Nanobody variants against the transcriptional regulator MntR

The starting design was a 122-residue nanobody (VHH) set against a largely helical face of MntR from a Rhodospirillaceae bacterium. All structures and binding effects here are computed estimates, still to be checked by experiment.

Target sequence: MTDSDSVKSKLGPPPEGTGAISAHMTPDRQASHFKRARQAREIEIVEDYVELVADLIDEQGEARAVDIAKRLGVTGATVNKMISRLKQMGLVNAEPYRSIFLTKEGRTVAEASRARHHVVVAFLRAVGVDEATAWADAEGMEHRCSPETLEAFSEFVKKQKM

Starting nanobody: QVQLVESGGGLVQPGGSLRLSCAASGFSSLIFQMGWYRQAPGKQRELVARFGIYGSTDYADSVKGRFTISGDNAKNTVYLQMNSLKPEDTAVYYCNAASLDGESDFDAYPYWGQGTQVTVSS

Here is the predicted structure of the unmutated complex.
Amino acid sequence: MTDSDSVKSKLGPPPEGTGAISAHMTPDRQASHFKRARQAREIEIVEDYVELVADLIDEQGEARAVDIAKRLGVTGATVNKMISRLKQMGLVNAEPYRSIFLTKEGRTVAEASRARHHVVVAFLRAVGVDEATAWADAEGMEHRCSPETLEAFSEFVKKQKM
Amino acid sequence: QVQLVESGGGLVQPGGSLRLSCAASGFSSLIFQMGWYRQAPGKQRELVARFGIYGSTDYADSVKGRFTISGDNAKNTVYLQMNSLKPEDTAVYYCNAASLDGESDFDAYPYWGQGTQVTVSS
Repeated sequence: MTDSDSVKSKLGPPPEGTGAISAHMTPDRQASHFKRARQAREIEIVEDYVELVADLIDEQGEARAVDIAKRLGVTGATVNKMISRLKQMGLVNAEPYRSIFLTKEGRTVAEASRARHHVVVAFLRAVGVDEATAWADAEGMEHRCSPETLEAFSEFVKKQKM
Repeated sequence: QVQLVESGGGLVQPGGSLRLSCAASGFSSLIFQMGWYRQAPGKQRELVARFGIYGSTDYADSVKGRFTISGDNAKNTVYLQMNSLKPEDTAVYYCNAASLDGESDFDAYPYWGQGTQVTVSS
């Protein structure tokens, strides 16, 4: 029995009402959900940038826009726009042609993002997801999970260690 | 259909207090900063206070210790508690929001409310 077959054989049909809920959404409710989802993706990108700045500082002692552009596969112009926004948000200090520094709040955001990522990865590993898949899936999940859900994940993992 | 709706302005005696509110609606992209600016007759519009989505605050020197900005991100609403008001605080107070533009790779666009009058007079 493969792990893939075991997972598929244990998955029942979607919970009753899941499809019906989607089908009964009013246009206004559906638009509101899409707006929240868009905003969540925007927060994810902001926090990914801040975490990358922290990673570069930790790995090589400094973070520069060119390094960020290389790591993310985006243009320097795109990075410069986002760094300007991060500065406006109070998350970084940055000047042209100089290293990017995290503010106290920026460091807090980076550390919280790292912690959320690791909680989700640990949970996925505990339920049998391989490491590479767990890291990839956690990247998309961590920003969608409420603090309540993340706490439940963390508690589940602790109980498994017992 | 982007809207910023200010409320809470009015006439108050020196030493009094007012609480301004600003509710944002119709935004499809993230509002990462909201705040208050003011403009007195014959003067340039100036920053009063800013509130970032991660809890950062910034105040003009002239209002520090007297004004407090706070926000409710779930309601896209920002508040300005104004205490120990002085005649010099008389101005039109404008709500401002900075939002990311999801179509332009997160370029920020400032949006402004219509303003609410605050008058501090005997």

With residues numbered sequentially along each chain, CDR1 lay along the target helix bearing Arg38, Gln39 and Glu42, and its Phe32 reached across to the target's Arg85, Gln88 and Met89. CDR2 placed Tyr54 on a hydrophobic target patch of Val46, Leu91 and Val109. CDR3 covered the target's Ile45, Lys81, Met82 and Arg85. This design served as the first lead.

1. The first variant combined S28H, S29K, Y54F and D105P. Ser28 had touched the target's Lys35 and Arg38, Ser29 its Gln39 and Glu42, and Asp105 had grazed its Thr78. Tyr54 had covered the hydrophobic patch and hydrogen-bonded to target Glu47. Predicted binding was far lower, with no reliable pose. Phenylalanine lacks the hydroxyl of tyrosine, but any of the four changes could have been responsible.

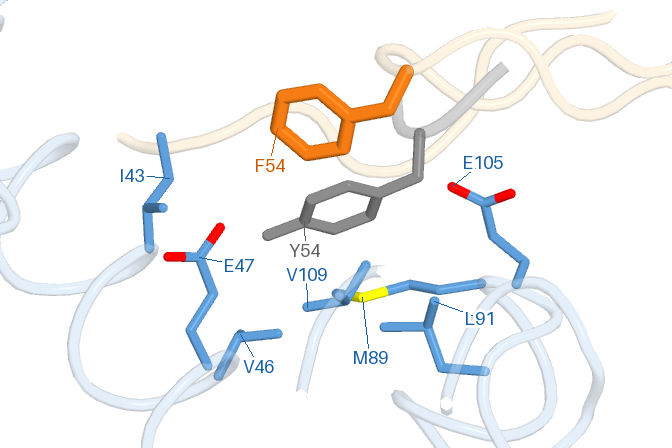
Y54F overlaid on the earlier pose near target Val46, Glu47 and Leu91, with the old side chain gray, the new one orange and target residues blue. Only one of the repeated predictions is pictured each time, with dashes for its possible hydrogen bonds; only those that persist from model to model count as bonds in the text.

2. G26P, S29E, L100D and G102L came next. The glycines had only brushed the target, while Ser29 had hydrogen-bonded to its Glu42 and Leu100 had rested on its Glu42 and Arg85. Together the changes badly hurt predicted binding, and the placement became uncertain. Two new carboxylates near the target's Glu42 may have been repelled.

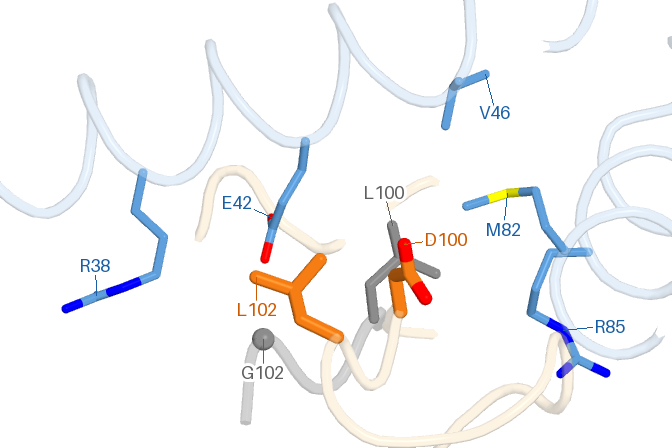
L100D and G102L overlaid on the earlier pose near target Glu42, Met82 and Arg85.

3. S56T altered a CDR2 serine that had hydrogen-bonded to the backbone of the target's Met89. The binder was predicted to bind with about the same strength, so the lead stood. Threonine preserved the bond and added contact with target Gly90 and Glu105, apparently to little benefit.

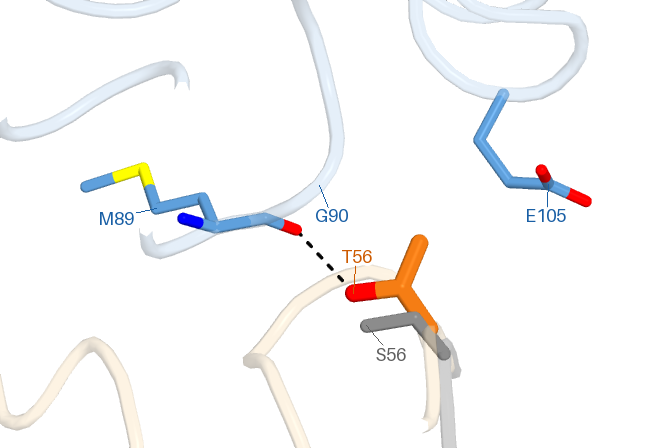
S56T beside target Met89, Gly90 and Glu105.

4. S29N replaced the serine that had hydrogen-bonded to the target's Glu42 and, through its backbone, to Gln39. The modelled complex was tighter, and this variant became the current lead. Asn29 kept both bonds and also packed against Glu42, suggesting that a slightly larger neutral donor suited this carboxylate. Elsewhere, binder Glu103 gained a salt bridge to target Arg41 and Phe106 met target Lys81, while Tyr54 lost its bond to Glu47.

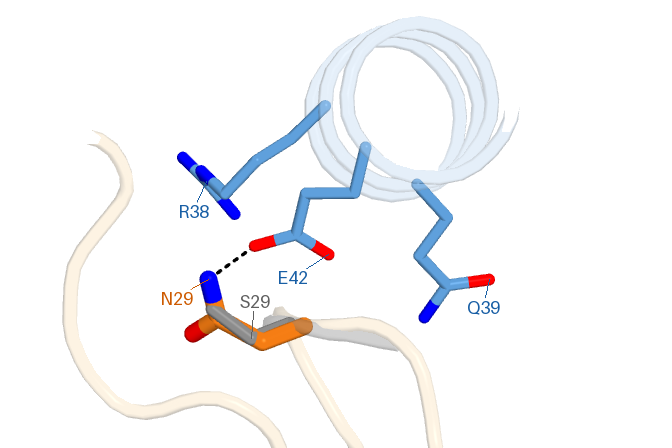
S29N beside target Arg38, Gln39 and Glu42.

5. F32R, Q33E, F106W and D107E were made together. Phe32 had lain on the target's Arg85, Gln88 and Met89, and Gln33 had bonded to its Gln88 backbone. Phe106 had nestled among target Ile45, Thr78, Lys81 and Met82, with Asp107 salt-bridged to Lys81. In simulations the variant bound far less favorably and found no convincing pose. An arginine facing the target's Arg85 was one plausible liability.

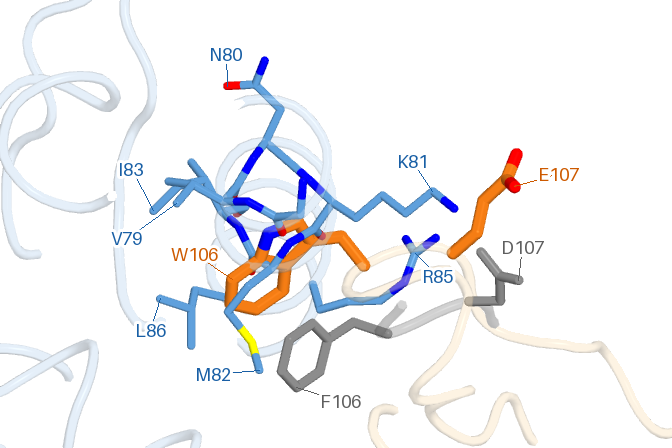
F106W and D107E overlaid on the earlier pose near target Thr78, Lys81 and Met82.

6. This variant carried S28T, L30P, L100F and E103D. Ser28 had bonded through its backbone to the target's Arg38, and Leu30 likewise to Glu42, while also touching Ile43. Leu100 had contacted target Glu42 and Arg85, and Glu103 had paired with Arg41. Computed binding fell steeply, leaving the arrangement unresolved. Proline cannot donate a backbone hydrogen bond and aspartate has less reach than glutamate, though neither effect was isolated.

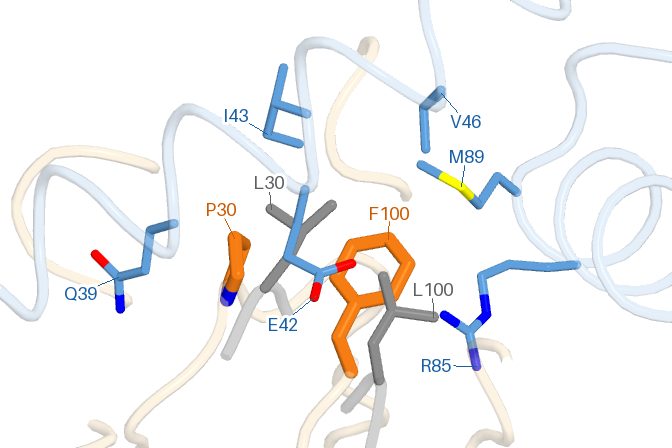
L100F and L30P near target Glu42, Ile43 and Arg85.

7. L30I alone swapped the leucine on the target's Glu42 and Ile43 for its isomer. This greatly hurt predicted binding, and no dependable pose emerged. Branching nearer the backbone may have fitted poorly with the loops as they then stood, but there were no contacts to explain it.

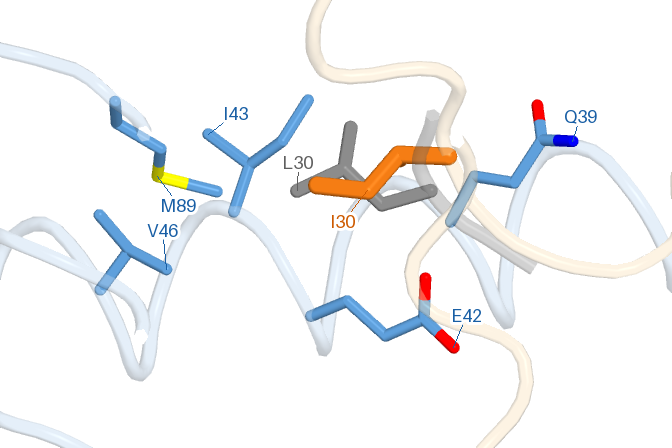
L30I near target Gln39, Glu42 and Ile43.

8. G102L added a side chain at a CDR3 position with no steady contact. The binder was expected to bind less strongly than the current lead. Leu102 reached the target's Ile45 and Met82, but Phe106 lost Ile45 and Glu103 lost its salt bridge to Arg41. Tyr54 also left target Met89 and regained Glu47. The leucine seemed to displace useful contacts in this loop.

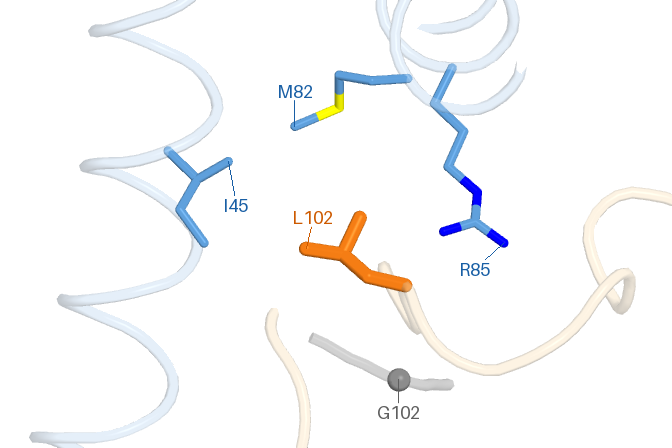
G102L beside target Ile45, Met82 and Arg85.

9. N29W put an indole in place of the amide bonded to the target's Glu42. The predicted complex was much looser, with no well-defined pose. The ring was probably too bulky for this polar spot.

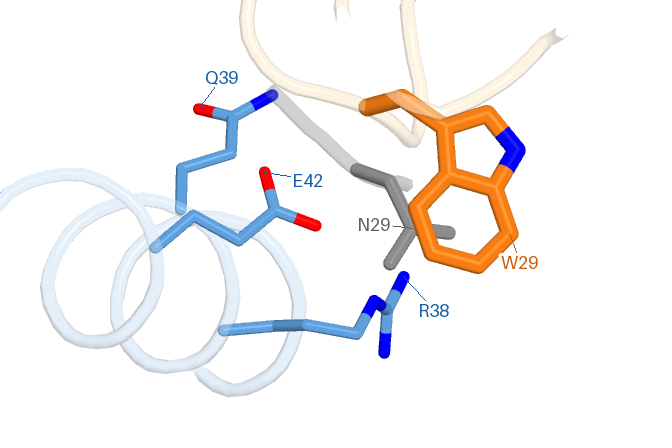
N29W near target Arg38, Gln39 and Glu42.

10. S56H, L100R, F106W and D107P were combined. On the target, Ser56 had bonded to Met89, Leu100 had touched Glu42 and Arg85, Phe106 had sat against Met82 and its neighbours, and Asp107 had paired with Lys81. The variant bound far less favorably in simulations and could not be placed reliably. Proline removed the charge needed for the salt bridge, one of several possible causes.

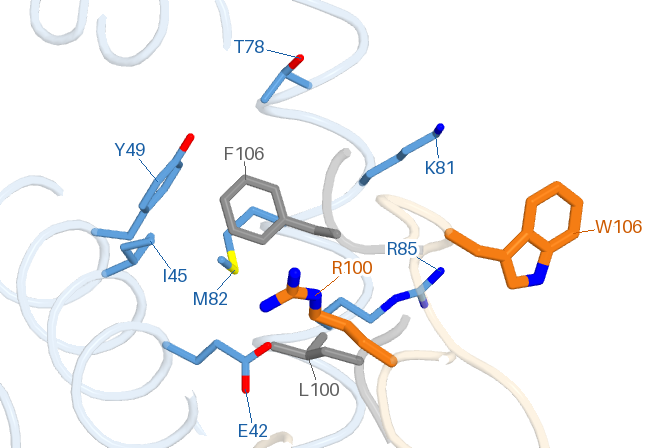
F106W and L100R overlaid on the earlier pose near target Glu42, Met82 and Arg85.

11. S28I, F32W, F106Q and D107W changed the serine at the target's Arg38, the phenylalanines on its Met89 and Met82, and the partner of its Lys81. Predicted binding was much lower and the pose uncertain. Giving up both an aromatic contact and a salt bridge in CDR3 may have contributed.

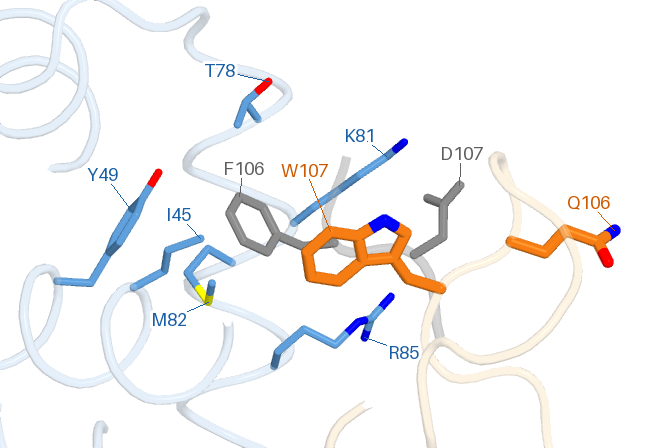
D107W and F106Q overlaid on the earlier pose near target Ile45, Lys81 and Met82.

12. S28T, N29S, Q33E and D105G affected residues bonded to the target's Arg38, Glu42 and Gln88, plus an aspartate that skimmed its Lys81. The set severely hurt computed binding, and no trustworthy pose remained. Serine at binder position 29 had supported a pose in the starting design, so that reversion was unlikely to be the whole cause.

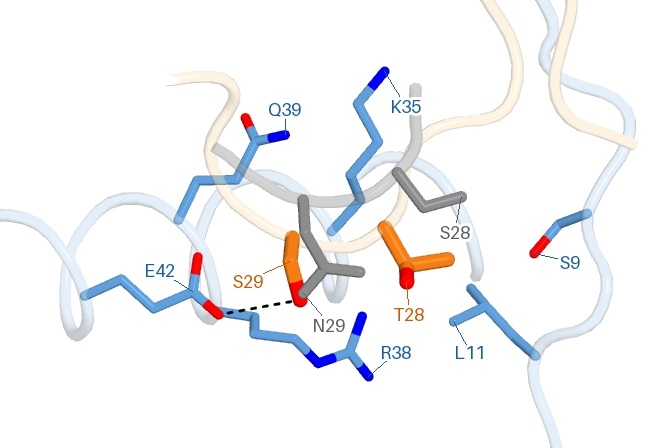
N29S and S28T near target Arg38, Gln39 and Glu42.

13. Y54S removed the ring lying on the target's Val46, Met89, Leu91 and Val109. The binder was predicted to bind far more weakly, without a settled pose. Serine was presumably too small and polar to cover this patch.

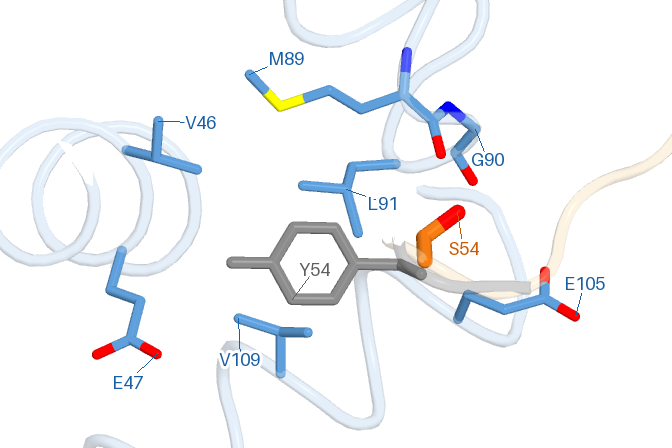
Y54S overlaid on the earlier pose near target Val46, Met89, Leu91 and Val109.

14. F27M, N29S, F32N and S56V came together. On the target, the Phe27 backbone had bonded to Gln39, Asn29 to Glu42 and Ser56 to Met89, while Phe32 had covered Arg85, Gln88 and Met89. The modelled complex was far looser and its geometry unclear. Losing the Phe32 ring or the Ser56 hydroxyl could have mattered.

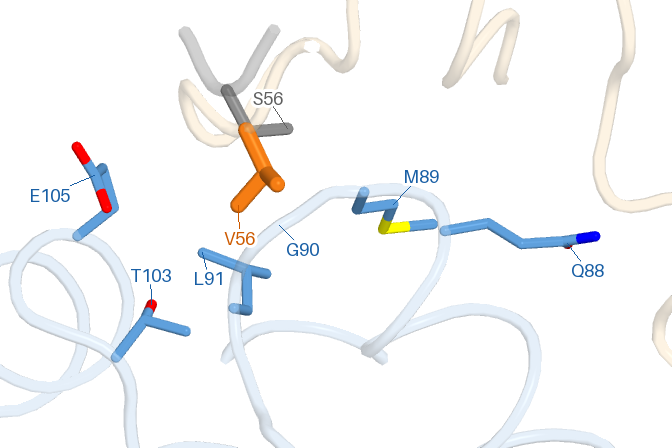
S56V overlaid on the earlier pose near target Met89, Gly90 and Glu105.

15. L100R alone replaced the leucine resting on the target's Glu42 and Arg85. In simulations the variant bound much less favorably. Arg100 formed a salt bridge with Glu42 but sat close to the like-charged Arg85. Binder Asn29 lost its bond to Glu42, and both it and Phe27 lost their bonds to Gln39. The new ion pair apparently cost more than it supplied.

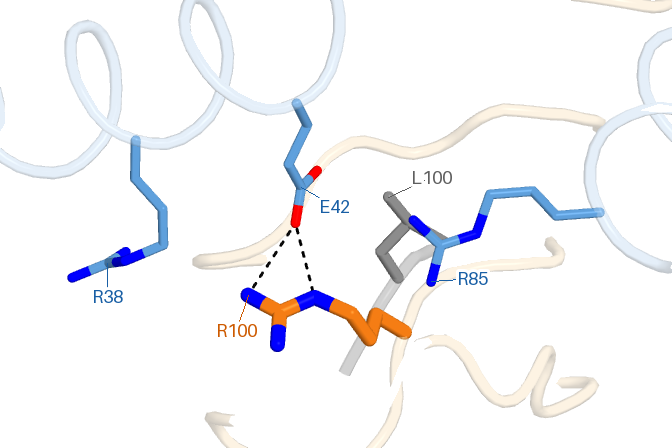
L100R beside target Arg38, Glu42 and Arg85.

16. I53R changed a CDR2 isoleucine that had leaned on the target's Met89. Predicted binding was higher, making this the current lead. Arg53 still packed on Met89, as its long aliphatic stem allows, while Asn29 lost its backbone bond to target Gln39. These contacts did not explain the gain.

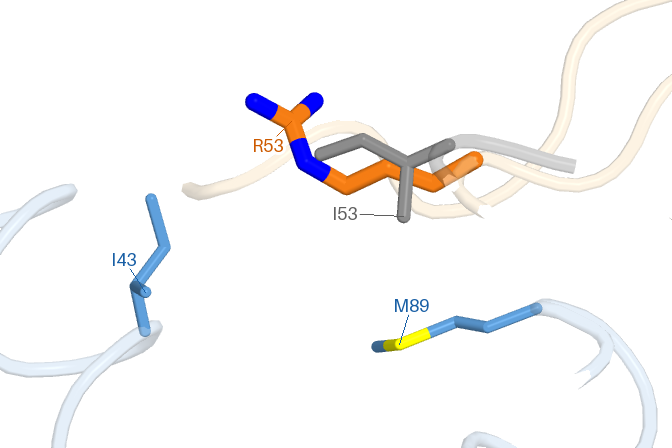
I53R beside target Ile43 and Met89.

17. L30I, L100G, G102L and P110D were applied together. Leu30 had touched the target's Glu42 and Ile43, and Leu100 its Glu42 and Arg85, whereas Gly102 and Pro110 had made no lasting contact. The combination helped predicted binding and became the current lead. Ile30 extended its packing to target Gln39 and Met89. Gly100 scarcely met the target, but Leu102 packed on Glu42, Met82 and Arg85 and bonded to Glu42 through its backbone. Asp110 made no steady contact. Binder Ser28 lost its bond to Arg38, Phe106 left Ile45, and Asp101 came near the like-charged Glu42. L30I and G102L had each fared poorly alone in an earlier lead, so shrinking residue 100 may have made room for them, although no variant tested this separately.

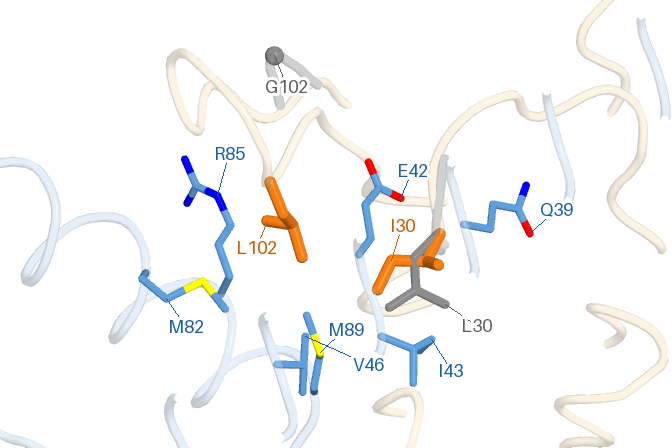
L30I and G102L near target Glu42, Met82, Arg85 and Met89, with the old binder overlaid on the new pose.

Variant 17 was the best design overall, with a confidently modelled interface and far better predicted binding than the start. It carried S29N, L30I, I53R, L100G, G102L and P110D.

Final nanobody: QVQLVESGGGLVQPGGSLRLSCAASGFSNIIFQMGWYRQAPGKQRELVARFGRYGSTDYADSVKGRFTISGDNAKNTVYLQMNSLKPEDTAVYYCNAASGDLESDFDAYDYWGQGTQVTVSS

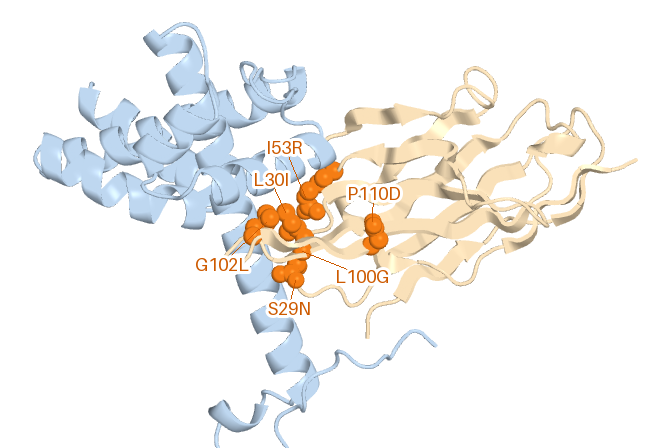
The final complex, with the target pale blue, the binder pale orange and side chains differing from the start as orange spheres.

The predictions favored a binder that met the target's Glu42 with a small neutral donor at position 29 and aliphatic packing from position 30. They also favored a large ring at 54 over the target's Met89, Leu91 and Val109, with arginine beside it at 53. In CDR3, a leucine against target Glu42 and Arg85 was favored, at 100 or, with the accompanying changes, at 102.

The best models also retained Phe32 and Phe106 on the helix bearing the target's Met82 and Arg85, and the acids Glu103 and Asp107 opposite its Arg41 and Lys81. These four binder residues were only ever changed in groups, so their individual importance remained uncertain. The predictions disfavored tryptophan at 29, serine at 54, arginine at 100, and L30I or G102L made alone. A new contact was worth little when it displaced those already holding the loops against the target.